Target, the ribosomal silencing factor RsfS from Eubacteriales: MVDKKILDLATQIAGILEEKKAQDVRIFRVADRTVIADYFVIATGTSSTHVKALTDEVEFKLGEEGKYPTHSEGYDHAGWIVLDYDSILVHVFQKDSREFFKLEKLWADAEEIKSHMDAKKEGNGK

Starting binder, an antibody Fv: VH: QVQLKQSGPGLVAPSQSLSITCTVSGFSDSSYVTSWVRQPPGKGLEWLGVIWLGQITNYNSALKSRLTISKDNSKSQVFLKMNSLQSEDTARYYCASGSIDSQRFDYWGQGTSVTVSA VL: DVLMTQSPLSLPVSLGDQASISCRSSQSLLSSNGNNLLEWYLQKPGQSPKLLIYKASNRASGVPNRFSGSGSGTDFTLKISRVEAEDLGVYYCFQNYGITDTFGGGTKLEIK

Predicted starting complex, target first:
Amino acid sequence: MVDKKILDLATQIAGILEEKKAQDVRIFRVADRTVIADYFVIATGTSSTHVKALTDEVEFKLGEEGKYPTHSEGYDHAGWIVLDYDSILVHVFQKDSREFFKLEKLWADAEEIKSHMDAKKEGNGK
Amino acid sequence: QVQLKQSGPGLVAPSQSLSITCTVSGFSDSSYVTSWVRQPPGKGLEWLGVIWLGQITNYNSALKSRLTISKDNSKSQVFLKMNSLQSEDTARYYCASGSIDSQRFDYWGQGTSVTVSA
Amino acid sequence: DVLMTQSPLSLPVSLGDQASISCRSSQSLLSSNGNNLLEWYLQKPGQSPKLLIYKASNRASGVPNRFSGSGSGTDFTLKISRVEAEDLGVYYCFQNYGITDTFGGGTKLEIK
Repeated sequence: MVDKKILDLATQIAGILEEKKAQDVRIFRVADRTVIADYFVIATGTSSTHVKALTDEVEFKLGEEGKYPTHSEGYDHAGWIVLDYDSILVHVFQKDSREFFKLEKLWADAEEIKSHMDAKKEGNGK
Repeated sequence: QVQLKQSGPGLVAPSQSLSITCTVSGFSDSSYVTSWVRQPPGKGLEWLGVIWLGQITNYNSALKSRLTISKDNSKSQVFLKMNSLQSEDTARYYCASGSIDSQRFDYWGQGTSVTVSA
Repeated sequence: DVLMTQSPLSLPVSLGDQASISCRSSQSLLSSNGNNLLEWYLQKPGQSPKLLIYKASNRASGVPNRFSGSGSGTDFTLKISRVEAEDLGVYYCFQNYGITDTFGGGTKLEIK
């Protein structure tokens, strides 16, 4: 496990996404599986507009703390947007894209961080 | 128009490394996916791996320990590196790309013929 | 890994005949959103592969309507309603459903 500061940031990003009603927000520790990041934060938006809004909110909130992505990809189409915060890759998908690319299956044996999944999140009830 | 142009060596000594560059042009942005595929002489196609957004890669299970796929978005280039080449790695190597939303490989490079011999 | 099995390995035909090529996968290629993640490629002699069919039945841009794909789950078929000389070559099925992607072994379409 790497720096607690990085995990706290990944958890903060997941919280921002959950507050903006992203679906199925998950955090994976990937530091021992790949060199591209220490954590993936993965979320689903309900439309291309929602995917853009989710990533815009992450960038806005982190920007207020002086934190900016070093790289981003996929904004124009918004089927899959990546925000690269060096040690953390944020992946926001539309549902079809998430199912096709299967990132969580690729790292199925990686440690999933579940502390951000508090009981207050709305569930299956209607 | 999307075009994939490949460059790289033709002859490689055993135990050495292969490096092939695929230069990708004509996509409206960098949101494209690139796979590498090889074909030994007289044999079928073998998928080697893929690179997605965020430098995320996935590899053929049998070859994973010898493969590295990377890209440089500023130069619109995708790279294949393969270590520890042996005679059975003699093949034509292709890159193939498609936009992220198409989920298929519409565009193929011309192929790079690689021969591994003493 | 998903195993892809093609038959026949070689398919001799006369020009104008219908041709039918089978592809079978070791596990279902049907995704949760209803797409069969199966593609067909043609490689003519000395050329790069060319996409013919994606998602089992959709023709790629510029592919003649004499090519059709069908099937679901584990069993897929490519049909050519009237074979032309330009259709000769090796046909490959390909899956991108599994964690890794795999090609079938190929079917050579040849005259006679």

The site has a hydrophobic centre, where strand residues F40, W80, V82 and L89 meet helix residues F100, F101, L103, L106 and W107. Around it lie polar groups, including E73, H77, D96, E99, K102 and K105. Target residues carry no prefix, while binder residues are marked H: for heavy or L: for light and numbered sequentially along each chain. At the start, CDR-H2 covers much of the centre, CDR-H3 reaches H77, W80, F100 and F101, and the light chain follows the stretch from D96 to K105.

Every structure and binding outcome here is computed, and none is measured. Each design is made from, and compared with, the best one so far, called the parent.

The substitution L:I99K, in CDR-L3, gives a large decline in predicted affinity from the parent. Both isoleucine and lysine rest against K105, so the local contact survives. Elsewhere, the heavy framework loses the salt bridge from H:K71 to E73 and the hydrogen bond from H:N73 to target H71, while H:V33 gains contact with F101. These distant changes suggest that the Fv sits differently in this design, but they do not clearly explain so large a loss. The starting design remains the parent.

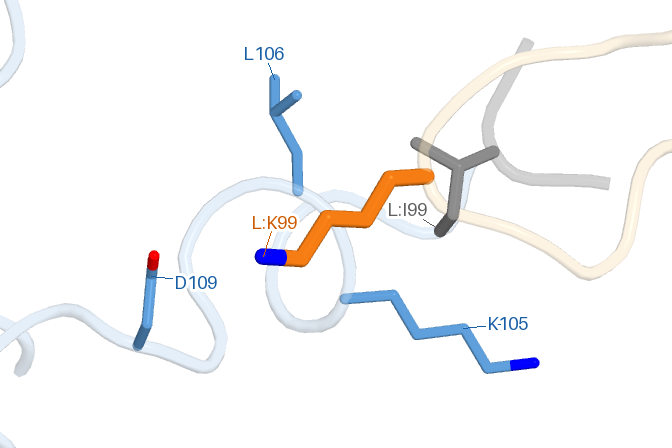
L:I99K beside target K105, L106 and D109, with the old side chain gray, the new one orange and target residues blue. Only one of the repeated predictions is pictured each time, with dashes for its possible hydrogen bonds; some don't hold up in repeat predictions, and the text doesn't count them.

The pair H:D101G and L:Y97F is predicted to roughly match the parent. In CDR-H3, the aspartate lies against H77 and hydrogen-bonds to it, whereas glycine makes no lasting contact. In CDR-L3, phenylalanine keeps the tyrosine's hydrogen bond to K102, which uses the backbone and needs no ring hydroxyl. The aspartate's contacts may be dispensable, although the two substitutions could also offset each other. Neither is kept.

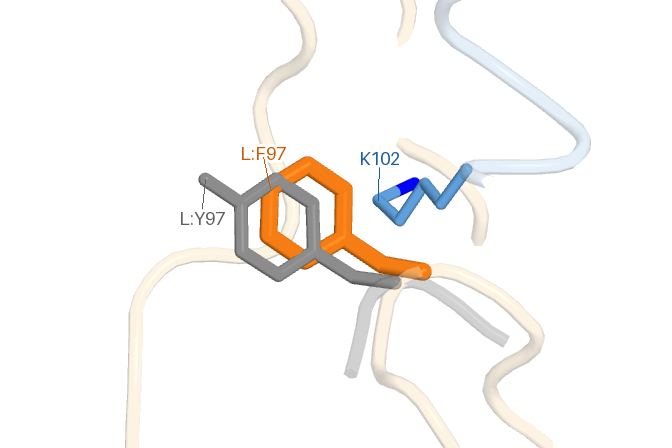
L:Y97F beside target K102.

With L:L37Y in CDR-L1, binding is expected to increase relative to the parent. Leucine and tyrosine both sit against F100, but an aromatic ring plausibly offers that phenylalanine a broader surface. Nearby, L:S32 adds a backbone hydrogen bond to E99, and L:Y97 bonds to E99 and settles against K102. The benefit may therefore come from a closer fit of the light chain as a whole, and it arrives despite loss of the salt bridge between H:K71 and E73. This design becomes the parent.

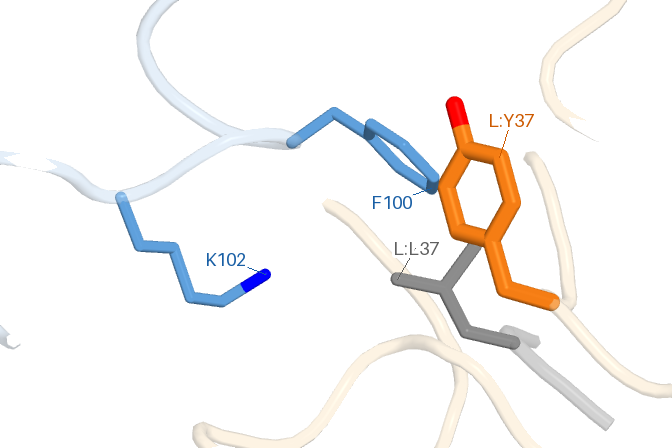
L:L37Y with target F100 and K102.

Given H:G54D and H:I56Y, both in CDR-H2, predicted binding drops sharply. In the parent, the backbone of H:G54 hydrogen-bonds to E73, and H:I56 nestles against F40, H91 and W107. The variant cannot be placed reliably on the target, so its contacts are unknown. Aspartate might be repelled by E73, and tyrosine might be too large for the isoleucine's space, but the pair does not separate these possibilities. Both are discarded.

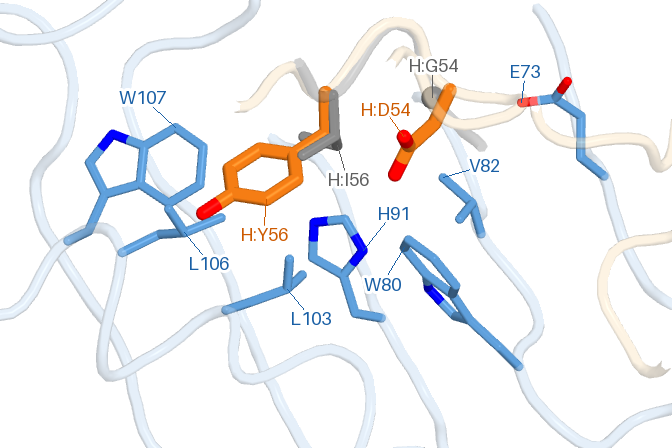
H:G54D and H:I56Y laid onto the parent's pose, among target E73, W80, V82, H91, L103, L106 and W107.

For H:T34V with H:W52M, predicted affinity improves on the parent. Position H:34, in CDR-H1, has no persistent target contact as either threonine or valine. At H:52, tryptophan touches W80, F101, L103 and L106, while methionine touches just W80 and F101. H:V33 now meets F101 and the H:K71 salt bridge to E73 returns, although H:I56 loses H91 and L:Y97 loses K102.

Flexible methionine may fit the two target rings more comfortably, or valine may adjust CDR-H1 from within, so neither can take the credit alone. Notice that a design can improve while a central side chain reaches less of the target. Both substitutions are carried forward.

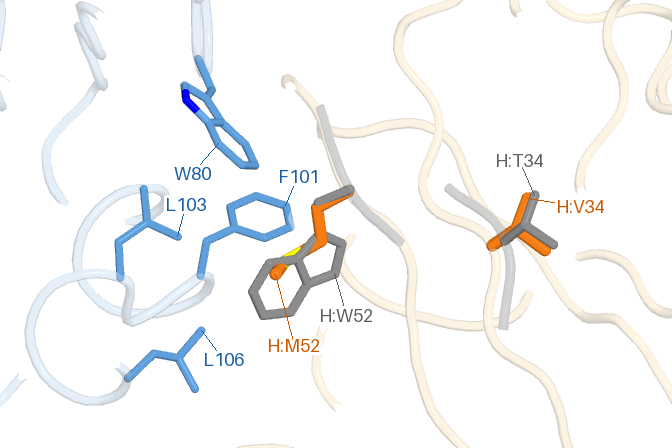
H:W52M and H:T34V, shown with target W80, F101, L103 and L106.

The design carrying H:I56V and L:G98P stands about equal to the parent in modelled binding. Isoleucine fits against F40, L103 and W107, but the shorter valine only grazes I36, F40, H91, L103 and L106. Proline does the reverse, turning glycine's marginal contact with K102 into real packing, and L:Y97 engages K102 as well. Heavy-chain contacts with G74 and H77 are lost. A light-chain gain may thus be masking a heavy-chain loss, and a level result does not show that each substitution is harmless. The parent stays.

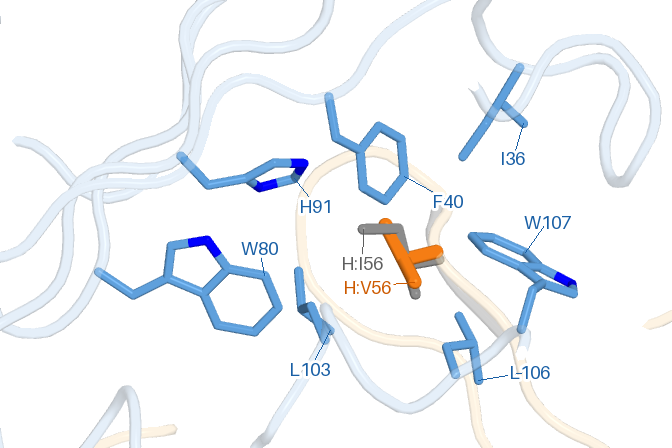
H:I56V among target I36, F40, W80, H91, L103, L106 and W107.

Once H:V33W and H:Q103A are introduced, binding is expected to stay level with the parent. Tryptophan in CDR-H1 keeps valine's contact with F101 and extends to F100, while alanine in CDR-H3 still touches F100 as glutamine does. In CDR-L1, L:S31 replaces L:S32 as the partner of E99, and L:N33 loses its hydrogen bond to D96. The added aromatic surface brings no net benefit in this combination, and the pair is set aside.

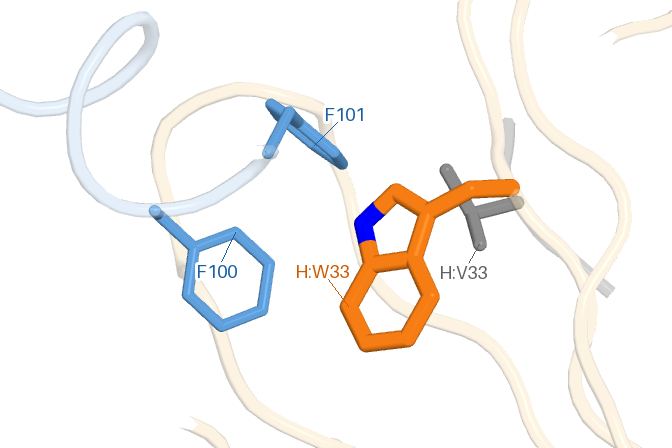
H:V33W beside target F100 and F101.

With H:V33I alone, computed binding stays level. Isoleucine lies against F101 just as valine does, and no other contact changes. Both are branched hydrophobic residues, and the extra carbon apparently finds nothing useful to cover. The parent keeps valine.

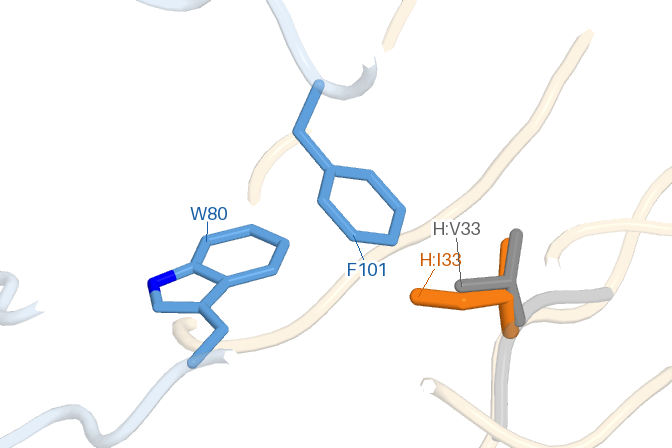
H:V33I with target W80 and F101.

For L:S32N with L:G98I, predicted affinity declines from the parent. Serine hydrogen-bonds to E99 through both backbone and side chain, whereas asparagine keeps only the backbone bond. Glycine at L:98 brushes K102, but isoleucine finds no stable partner. Its neighbours gain contacts, L:Y97 with K102 and L:I99 with L106, without rescuing the design. The cost could lie in the lost hydrogen bond or in fitting a bulky residue into a loop position held by glycine. Neither substitution is retained.

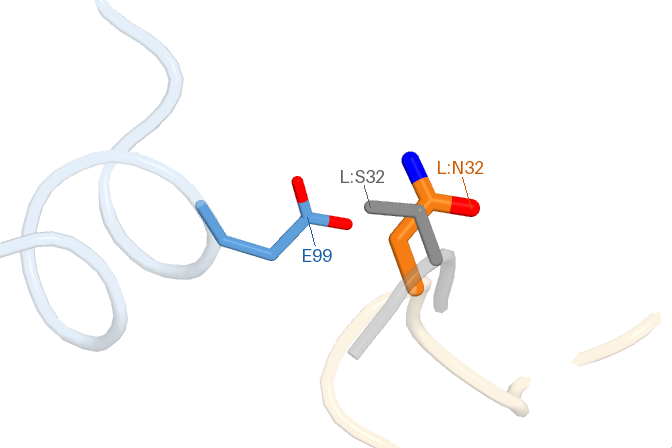
L:S32N beside target E99.

The substitution L:N33R is predicted to perform about as well as the parent. Asparagine's hydrogen bond to D96 becomes a salt bridge, and the long arginine lies along K95 and E99. This also puts its positive charge near that of K95, and L:S32 gives up its bonds to E99 as L:S31 takes over. On an edge with mixed charges, attraction and repulsion may roughly cancel. Asparagine stays.

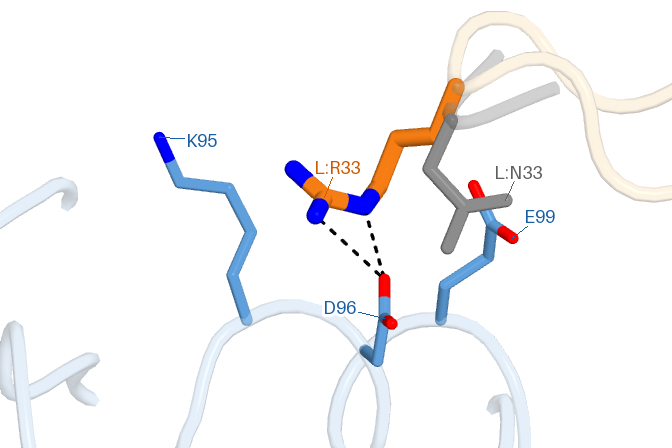
L:N33R with target K95, D96 and E99.

With L:G98K, binding is expected to decrease relative to the parent. Lysine, like glycine, only skims K102, and the new contacts of L:Y97 with K102 and L:I99 with L106 do not explain a loss. Compare the variants at L:98: designs with isoleucine or lysine fall behind, while the one with compact proline holds level. A reasonable inference is that this loop accommodates large side chains poorly, although only lysine is tested alone. Glycine is retained.

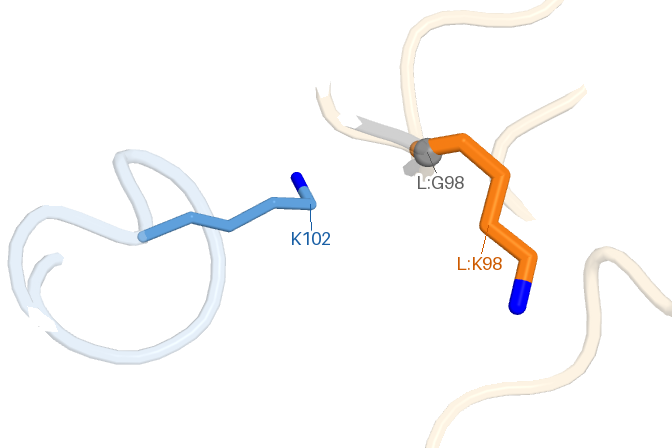
L:G98K beside target K102.

Given H:S28K and H:L53E, modelled binding drops steeply. The first, in CDR-H1, removes only a glancing contact with H77. The second replaces a leucine that lies against E73, W80 and V82 with a glutamate that keeps only the W80 packing and brings negative charge close to E73. The salt bridge from H:K71 to E73 also disappears. Lost hydrophobic contact and charge repulsion make H:L53E the likelier cause, though it is not tested separately. The parent is unchanged.

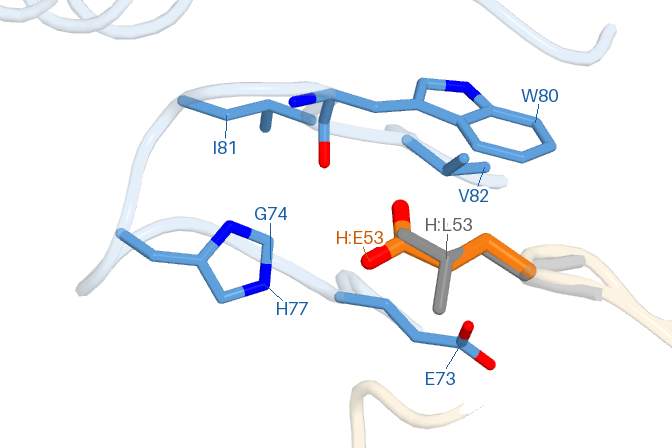
H:L53E among target E73, G74, H77, W80, I81 and V82.

For H:G54A with L:I99K, predicted affinity shows an improvement over the parent. Alanine preserves the backbone hydrogen bond to E73 while adding a small, uncharged methyl group. Lysine at L:99 now lies against L106, where isoleucine lay against K105. H:D29 gains contact with H77, H:Q103 bonds to S97, and the backbone of L:Y97 bonds to K105, while H:K71 and H:N73 both release E73.

Recall that L:I99K alone is strongly unfavourable in the starting design. Here it has a different contact, a companion substitution and a different parent, so its effect probably depends on context, and the gain cannot be assigned to alanine alone. Both substitutions pass into the new parent.

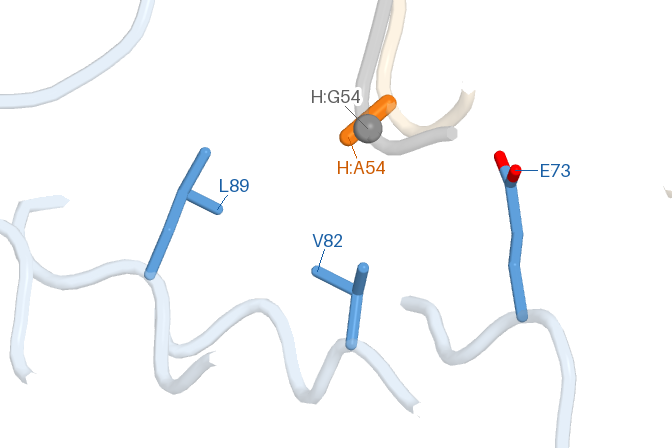
H:G54A with target E73, V82 and L89.

The H:Q103E design roughly matches the parent in predicted binding. Glutamate keeps glutamine's contact with F100 but loses the hydrogen bond to S97. Around E99, L:N35 and L:Y37 form hydrogen bonds as L:S32 loses one. Since alanine, glutamine and glutamate all reach F100, position H:103 appears fairly tolerant. The substitution is not carried forward.

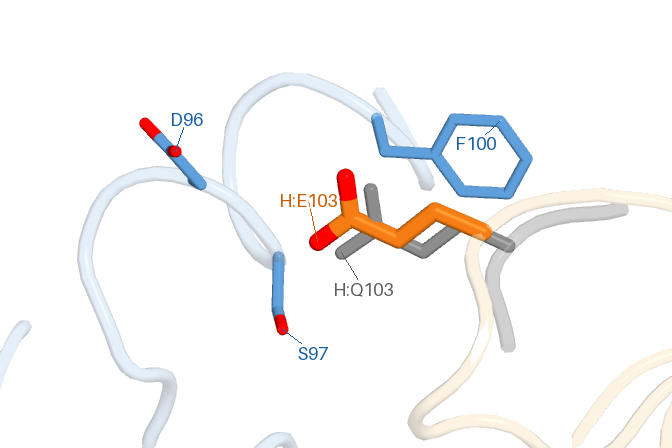
H:Q103E with target D96, S97 and F100.

Once L:S32I and L:K99Y are made, binding is expected to remain level with the parent. Isoleucine cannot supply serine's hydrogen bond and scarcely reaches E99, but L:N35 bonds to that glutamate and L:N33 leans against it, perhaps compensating. Tyrosine covers L106 as lysine does, suggesting that either a ring or a long aliphatic stem can serve there. The parent stays.

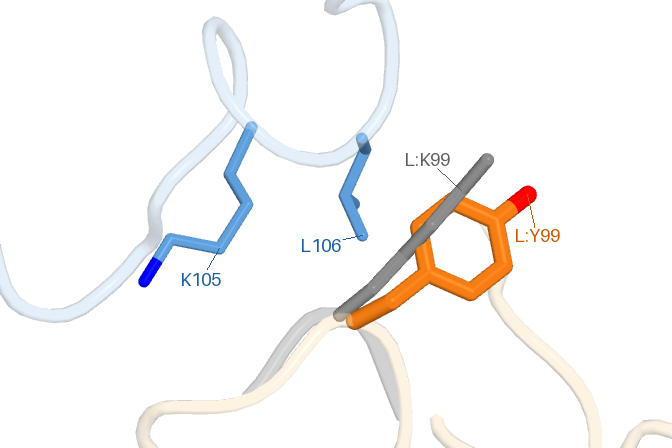
L:K99Y beside target K105 and L106.

The best design overall carries H:T34V, H:W52M, H:G54A, L:L37Y and L:I99K, and is predicted to bind far better than the start.

Its sequence: VH: QVQLKQSGPGLVAPSQSLSITCTVSGFSDSSYVVSWVRQPPGKGLEWLGVIMLAQITNYNSALKSRLTISKDNSKSQVFLKMNSLQSEDTARYYCASGSIDSQRFDYWGQGTSVTVSA VL: DVLMTQSPLSLPVSLGDQASISCRSSQSLLSSNGNNYLEWYLQKPGQSPKLLIYKASNRASGVPNRFSGSGSGTDFTLKISRVEAEDLGVYYCFQNYGKTDTFGGGTKLEIK

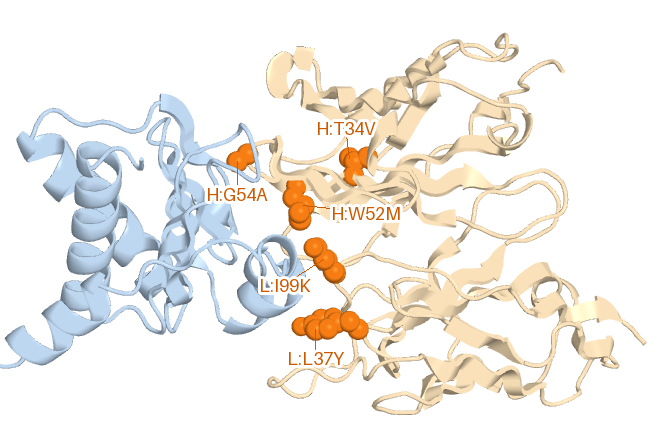
The whole final complex, with the target pale blue, the binder pale orange and the side chains that differ from the start as orange spheres.

What does this target want from a binder? The predictions favour an uncharged, closely fitted CDR-H2 over the hydrophobic centre. That means methionine at H:52 against W80 and F101, leucine at H:53 against W80 and V82, a small residue at H:54 with its backbone bonded to E73, and isoleucine at H:56 against L103 and W107. The support for H:M52 comes jointly with H:V34, and that for H:A54 jointly with L:K99. Valine suffices at H:33 beside F101, while F100 prefers tyrosine to leucine at L:37, the one gain traced to a single substitution.

The polar edge is more forgiving: hydrogen bonds to E99 often change partners with little predicted effect, and an added salt bridge to D96 brings no net gain. The predictions favour keeping L:98 small and judging L:99 in the context of its parent. They disfavour the designs that put acidic residues at H:53 or H:54 near E73, or tyrosine at H:56, although each of these warnings comes from a paired substitution.